# Redesigning a minibinder against a Roadblock/LAMTOR2 domain protein

The target was a Roadblock/LAMTOR2 domain-containing protein from Myxococcia.

Target sequence: MFRELLTEIVSGADGSIGAVLMGSDGLTVDQVTTDPARGDIEAMAMELSVVLREVRKAAQQIEAGVPEELMIRGASLTTLVRVLNDEYFVALALQPTASVGKARFLLRRAVPRLRENL

Starting binder: DEDEEAALVEIAKAFGQLASNANLDLTPRDEEVEAEDGDREYIPVPMSDDIYVEAGKFVKRSGVLTFRFTESDDDDDDDTPVFTVDLRFAQ

Structure prediction before any mutation:
């Protein structure tokens, strides 16, 4: 179940705000948040779906390949994105003080299980 | 190299649009492409009055692009990044 896998990621990474499993078309498959008042992680993930499409287009010019992983670090938010295949990705939102290394590990570990159910 | 710089600009614009649409107050405009010395290039892409973007050269060995968005809203912290973006491609 997607929710259970997302919950494992969020509960395992201290400082997690939430995680969204989303299609490249911007449709949410499932999501988990630790505090609904903490923001619009779903809305941010929708914008990430647009960015990934633009990245794929631009990357063709330099033959960089397929985007696989993205990290955005800001003063108030850290976002990790893991692309699962050409149709789906997971976005994990973290407080900026959270351990990125642990969060990245948990996200990467979940990839095979998420792919299996898609 | 010119194709690389164009791709970096387009990618930087996409992240600037993300910041704008996510209400992060990074409103883009104006592009500038400039080659520096050697193989290392920084592309200033001004996103707003207070936000500047620098793009690092693509490193094929690692498959990573790096972008720094900088906010200059403080006299002592003009160079402090507002965001950093690390984008990894499958090898």
């Amino acid at each position: 179940m997607f929710r259970e896998l997302l919950t494992e990621i969020v509960s395992g990474a201290d400082g997690s705000i939430g995680a969204v499993l989303m299609g490249s078309d911007g449709l949410t498959v499932d999501q988990v948040t630790t505090d609904p008042a903490r923001g619009d992680i779903e809305a941010m993930a929708m914008e990430l779906s647009v960015v990934l499409r633009e990245v794929r287009k631009a990357a063709q010019q330099i033959e960089a390949g397929v985007p696989e992983e993205l990290m955005i670090r800001g003063a108030s938010l850290t976002t990790l994105v893991r692309v699962l295949n050409d149709e789906y990705f997971v976005a994990l939102a973290l407080q900026p003080t959270a351990s990125v290394g642990k969060a990245r590990f948990l996200l990467r570990r979940a990839v095979p299980r998420l792919r299996e159910n898609l | 190299d010119e194709d690389e710089e164009a791709a970096l600009v387009e990618i930087a614009k996409a992240f600037g649009q993300l910041a704008s649409n996510a209400n992060l107050d990074l409103t883009p405009r104006d592009e500038e492409v400039e080659a520096e010395d050697g193989d290392r290039e920084y592309i200033p892409v001004p996103m707003s009055d207070d936000i500047y973007v620098e793009a690092g050269k693509f490193v094929k060995r690692s498959g990573v692009l790096t972008f720094r968005f900088t906010e200059s809203d403080d006299d002592d912290d003009d160079d402090t990044p507002v965001f950093t973006v690390d984008l990894r491609f499958a090898q």

Every structure and binding outcome here was predicted by computation, and none was measured.

## F15R/V82M/F89R

Binder F15 lay against target V51, L70 and I72, V82 grazed G74 and A75, and F89 covered V55, A59 and the A64–P67 loop. Set against the starting design, the variant's predicted affinity came out far behind. No reliable complex emerged, probably because charged arginines suit these nonpolar surfaces poorly.

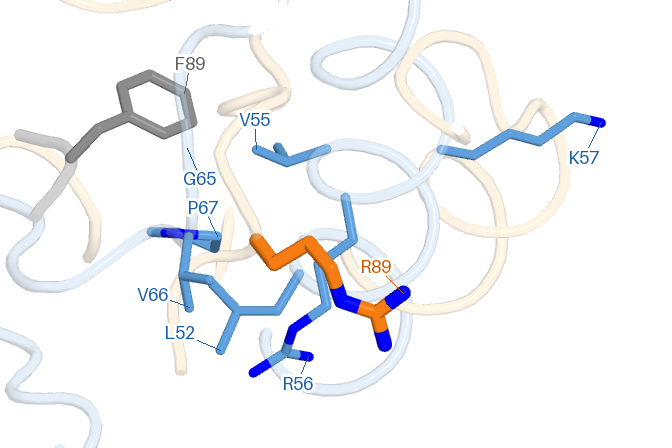
F89R is overlaid on the earlier pose near target V55, V66 and P67, with the old side chain gray, the new one orange and target residues blue. Dashes in these pictures mark polar contacts in a single prediction; the text counts only contacts that most of the models share.

## F83W/D86Q/R88F

On the binder's fourth strand, F83 touched target I72, D86 touched M71, and R88 formed a salt bridge with E69. These replacements left predicted binding about as it was. W83 still met I72, F88 rested on E69 and M71, and the backbone hydrogen bonds survived. Strand pairing uses the main chain, which may explain the tolerance.

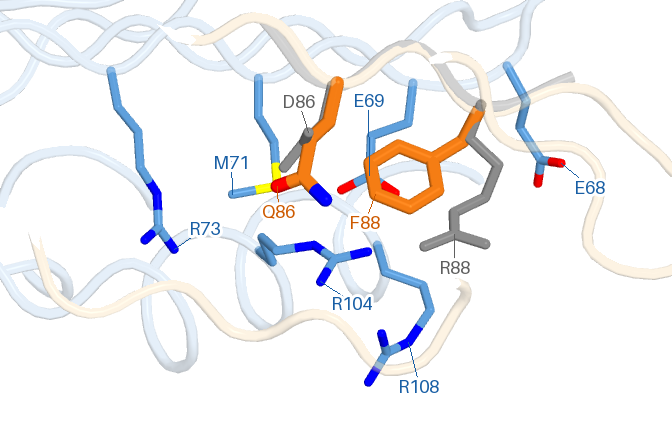
R88F and D86Q appear with target E68, E69, M71 and R73.

## E4Y/F58I/V82S

Binder E4 brushed target I62, F58 touched A64, and V82 skimmed G74 and A75. The prediction classed this variant as roughly affinity-neutral. Y4 settled against I62, while I58 and S82 made no lasting contact. Either these peripheral positions mattered little, or gains and losses cancelled.

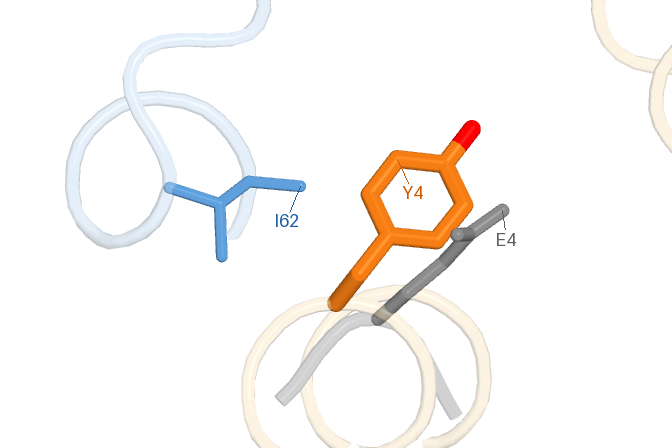
E4Y is shown beside target I62.

## A7E/L87A/F89V

Binder A7 sat against target A58 and I62, L87 against V55 and L70, and F89 against V55, A59 and the A64–P67 loop. The variant's predicted affinity fell far behind the running best, still the starting design. It had no dependable binding pose. Shrinking two hydrophobic side chains plausibly left gaps, and the added charge may have compounded that.

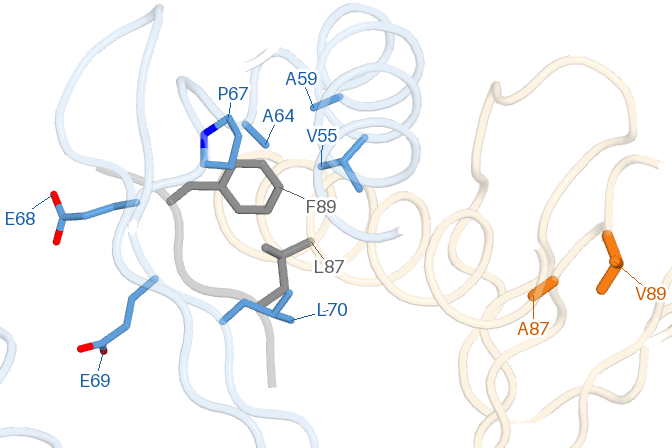
F89V and L87A are overlaid on the earlier pose near target V55, A59, P67 and L70.

## I11M/L18Y/D86E

In the binder's first helix, I11 touched target V55 and A58, and L18 touched E47 and V51. On the strand, D86 met target M71. Together, the replacements strengthened predicted binding, and this variant became the running best.

Y18 extended its reach to target M44, L48 and I72 and hydrogen-bonded to T79. M11 added target A59, and E86 formed a salt bridge with target R104. Longer side chains apparently reached surface the originals had missed, though none can be credited alone.

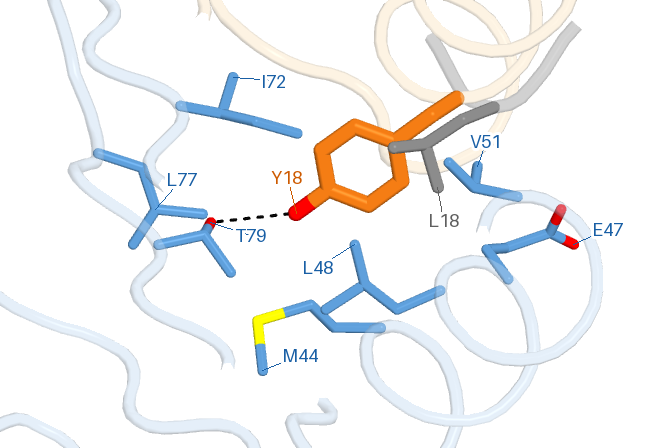
L18Y is shown among target M44, E47, L48, V51, I72 and T79.

## Y18F/E31V/E86A

Binder Y18 hydrogen-bonded to target T79, while E31 and E86 formed salt bridges with target R73 and R104, respectively. The variant was predicted to be about affinity-neutral. All those polar links disappeared, but F18 kept the tyrosine's packing partners, suggesting that the ring mattered more than its hydroxyl.

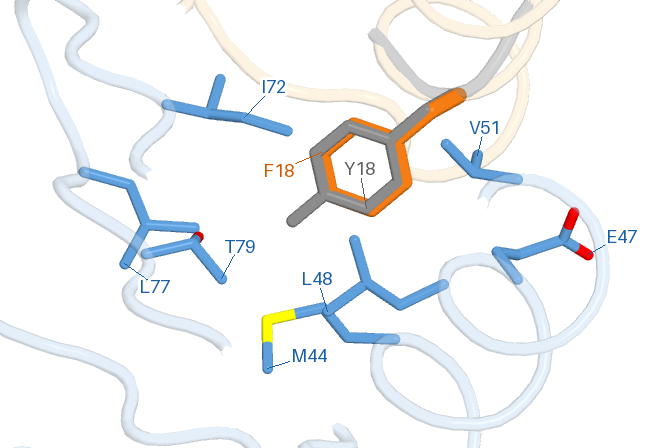
Y18F appears with target M44, L48, V51, I72 and T79.

## A7P/R29H/E31D

Binder A7 touched target A58 and I62, while in a binder loop R29 met target A75 and E31 paired with R73. Computed affinity came out about even with the running best. P7 added target Q61, H29 stayed on A75, and the shorter D31 lost the salt bridge, which again looked dispensable.

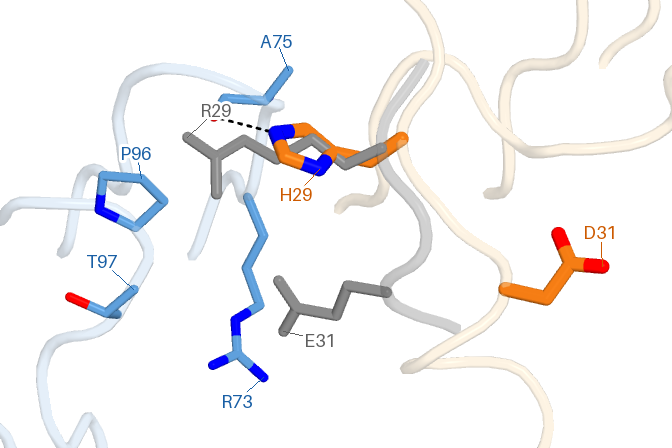
R29H and E31D are shown near target R73 and A75.

## E10N/F15K/R88M

Binder E10 sat near the like-charged target E54, F15 covered V51, V55 and L70, and R88 paired with the backbone of E68 and E69. These replacements greatly weakened modelled binding. No convincing pose remained to inspect, but placing lysine on the hydrophobic patch beneath position 15 was a likely cause.

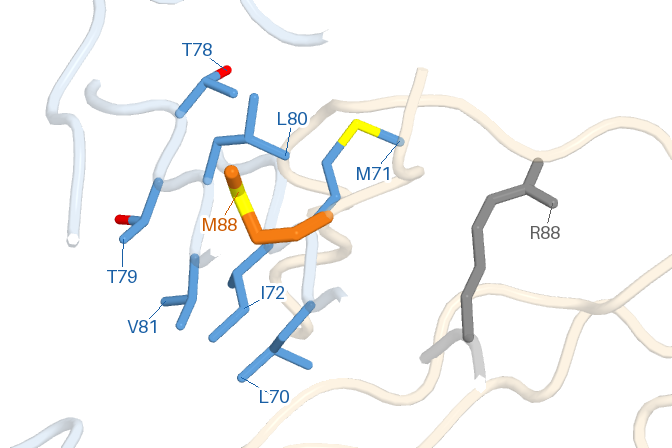
R88M is overlaid on the earlier pose, with target L70, M71 and I72 drawn.

## E10Q/G16A/R29I

Binder E10 faced the negative charge of target E54, G16 in the same helix had no stable target contact, and R29 touched target A75. The prediction classed the variant as strongly affinity-enhancing, making it the new running best.

Q10 lay against target A58 and I29 against G74. Binder D25 gained a hydrogen bond to target S76, while Y18 lost its bond to T79. Removing charge repulsion may have helped, and A16, still without a target contact, may have steadied the helix, since alanine favors helices more than glycine does. These contributions were not separated.

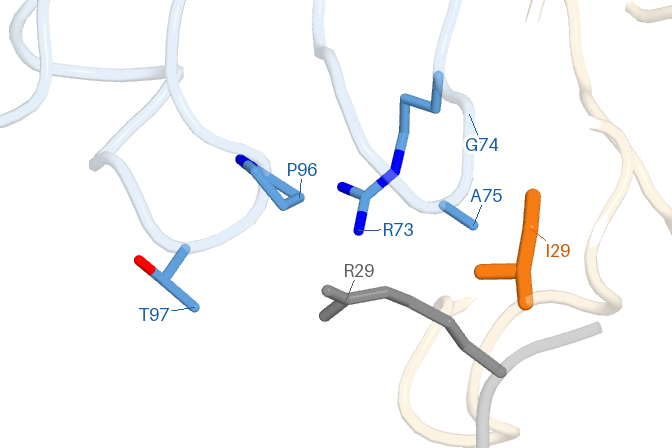
R29I appears beside target R73, G74 and A75.

## D3Y/E4L/Y18K

Binder D3 and E4 only grazed target I62, whereas Y18 nestled among M44, E47, L48, V51 and I72. Predicted affinity came out far behind the running best. L4 gained packing on I62, but K18 merely brushed E47, and binder N21 lost its hold on that glutamate. A complementary charge seemed a poor substitute for the ring's broad packing.

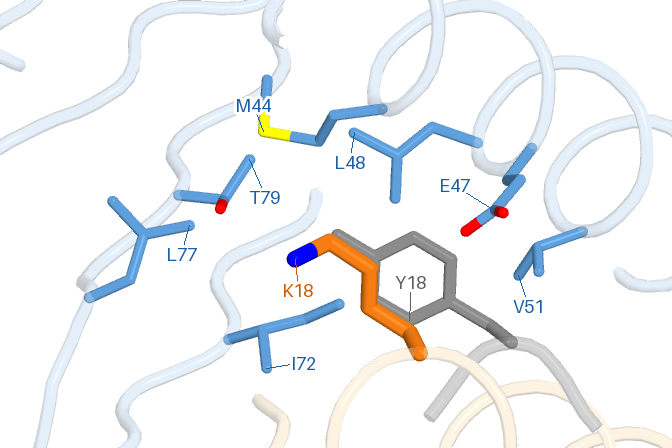
Y18K is shown with target M44, E47, L48, V51 and I72.

## F15A/L24P/E32R

Binder F15 rested on target V51, V55 and L70, L24 skimmed I72, and E32 formed a salt bridge with R73. The replacements sharply weakened predicted binding. A15 scarcely reached V51, and neither P24 nor R32 held a target contact. An emptied hydrophobic site and the lost charge pair could both have contributed.

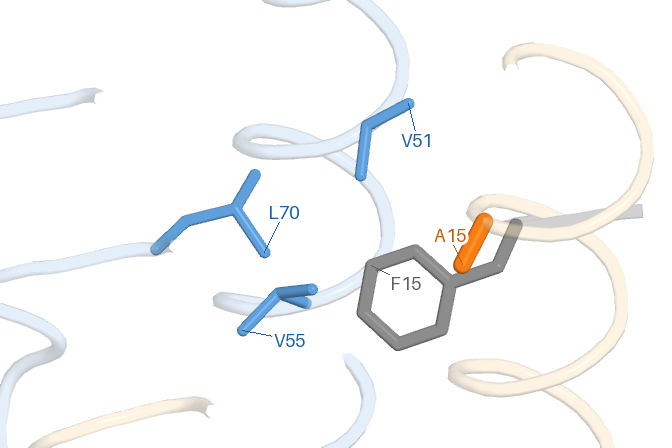
F15A appears against target V51, V55 and L70.

## E4S/F15K/R88K

Binder E4 lightly touched target I62, F15 covered the V51, V55 and L70 patch, and R88 ran alongside E68 and E69. This variant was predicted to be strongly affinity-reducing. It yielded no trustworthy pose, like the earlier variants with a positive charge at position 15, pointing to lysine there as the likeliest problem.

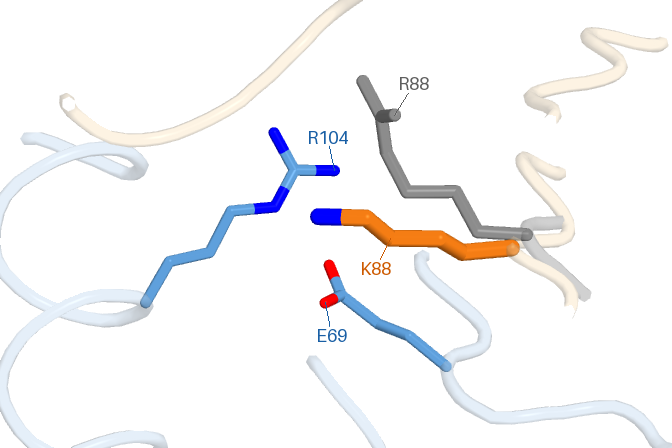
R88K is shown with target E69 and R104.

## F15W/D25I/P28L

Binder F15 occupied that same patch, D25 hydrogen-bonded to target S76, and P28 had no persistent contact. The variant's modelled affinity landed far behind the running best. W15 kept the same partners, but I25 moved to target D40 and A43, and binder I29 left target G74. The larger ring may have fitted poorly, although the disturbed loop could equally explain the loss.

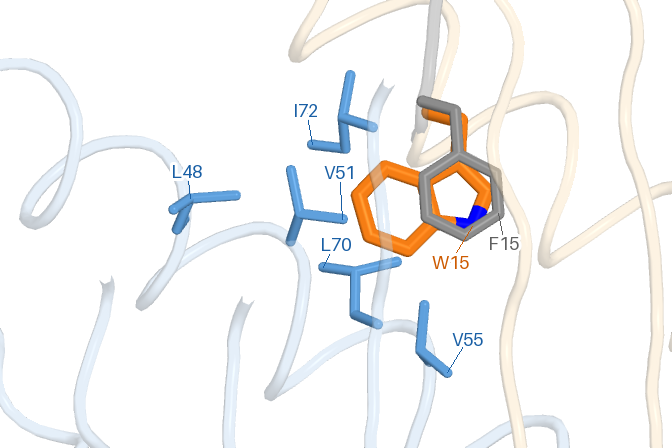
F15W appears among target L48, V51, V55, L70 and I72.

## F15I/V33A/T84R

Binder F15 pressed on target V51, V55 and L70, V33 lacked a regular contact, and T84 paired with the backbone of R73. These replacements weakened computed binding by a wide margin. I15 only grazed target V51 and I72, while R84 kept the backbone bond. Hydrophobicity without the ring's reach was probably insufficient, and arginine beside R73 may also have hurt.

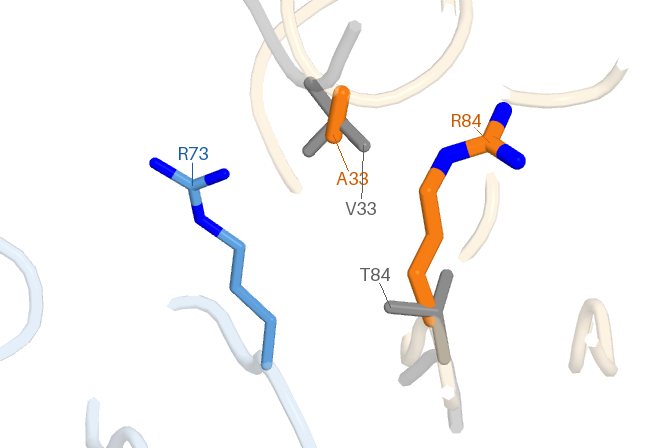
T84R and V33A are shown with target R73.

## E86Y/F89W/A90R

Binder E86 formed a salt bridge with target R104, F89 covered A59 and the A64–P67 loop, and A90 met V66 and E68. The prediction classed this variant as affinity-reducing. Y86 lost the bridge and W89 lost A59, although R90 gained a salt bridge to E68. New charge pairs, here and elsewhere, apparently could not offset a poorer fit.

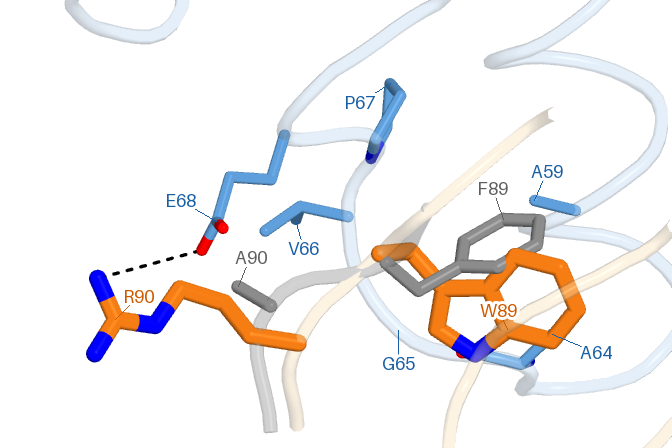
F89W and A90R appear with target A59 and A64 through E68.

## Q10L/V85L/F89Y

Binder Q10 touched target A58, V85 touched I72, and F89 lay on A59 and the A64–P67 loop. Predicted affinity finished far behind the running best. L10 made only glancing contacts, yet L85 added target L70 and Y89 kept all its partners. The contacts did not explain so large a drop, though burying tyrosine's hydroxyl might have been costly.

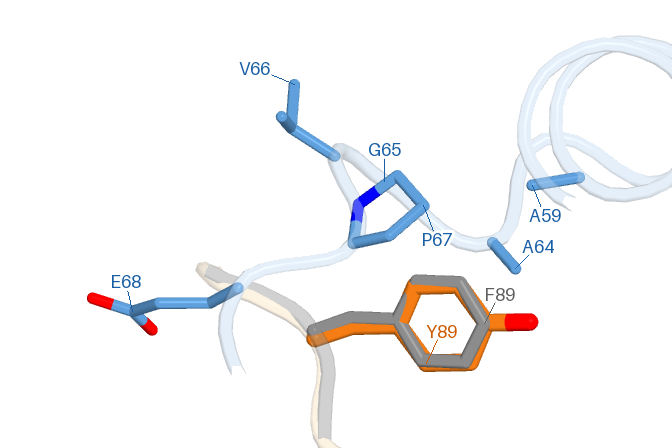
F89Y is shown beside target A59 and A64 through E68.

## D25E/E32V/R88E

Binder D25 hydrogen-bonded to target S76, E32 paired with R73, and R88 lay on E69 near the like-charged R104. The replacements weakened predicted binding. E25 lost the hydrogen bond and V32 the salt bridge. E88 bridged to target R104 and R108 but also sat close to the acidic E68 and E69, so its gains may have been outweighed by repulsion and the lost loop contacts.

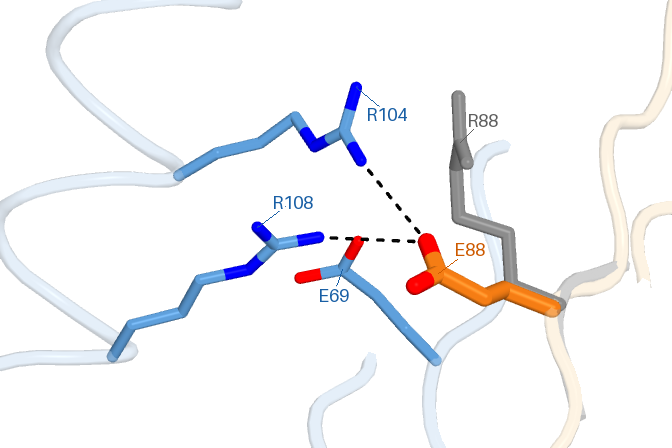
R88E appears with target E69, R104 and R108.

## E4M/Y18H/E86A

Binder E4 skimmed target I62, Y18 spanned the surface from M44 to I72, and E86 paired with R104. The variant was predicted to be strongly affinity-reducing. M4 leaned on I62, and H18 hydrogen-bonded to target E47 but lost M44 and I72. Since E86A had been tolerated in an earlier combination, the smaller, more polar ring at position 18 was the likelier cause.

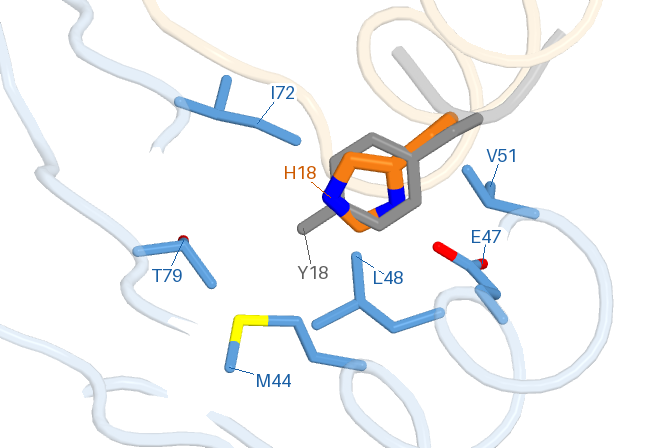
Y18H is shown among target M44, E47, L48, V51 and I72.

## The final design: E10Q/I11M/G16A/L18Y/R29I/D86E

The best design overall combined I11M/L18Y/D86E with E10Q/G16A/R29I. It had a confidently modelled interface and was predicted to bind far better than the start.

Final binder: DEDEEAALVQMAKAFAQYASNANLDLTPIDEEVEAEDGDREYIPVPMSDDIYVEAGKFVKRSGVLTFRFTESDDDDDDDTPVFTVELRFAQ

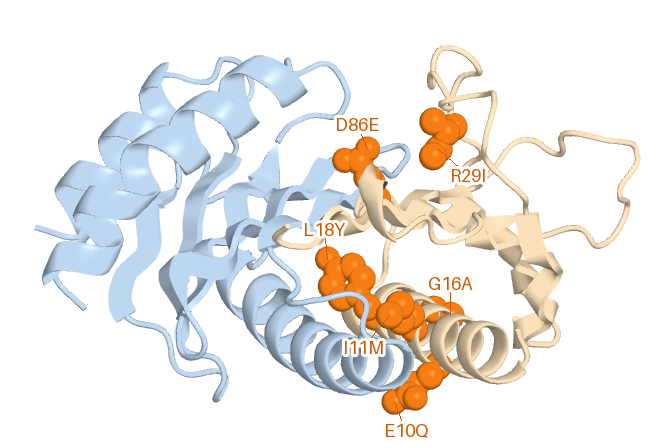
The final complex shows the target in pale blue and the binder in pale orange, with side chains changed from the start as orange spheres.

## What this target wants from a binder

The predictions favored a binder helix covering the target's hydrophobic face around V51, V55 and A58, beside a strand whose backbone pairs along target E68–R73. Binder positions 15, 18 and 89 appeared to carry the interface, supported by nonpolar side chains at 11, 85 and 87. Because replacements always came in groups, these roles remain inferences.

Phenylalanine was favored at binder positions 15 and 89, where every variant carrying anything else fared worse, even with another aromatic ring. Position 18 suited tyrosine or phenylalanine. The best design also had neutral glutamine at 10, helix-friendly alanine at 16 and isoleucine at 29, and it kept D25 and E32 facing target S76 and R73. Positions 86 and 88 tolerated some variety while their backbone pairing held.

The predictions argued against charging or shrinking the three aromatic anchors, enlarging those at 15 and 89, or giving up hydrophobic fit for extra salt bridges.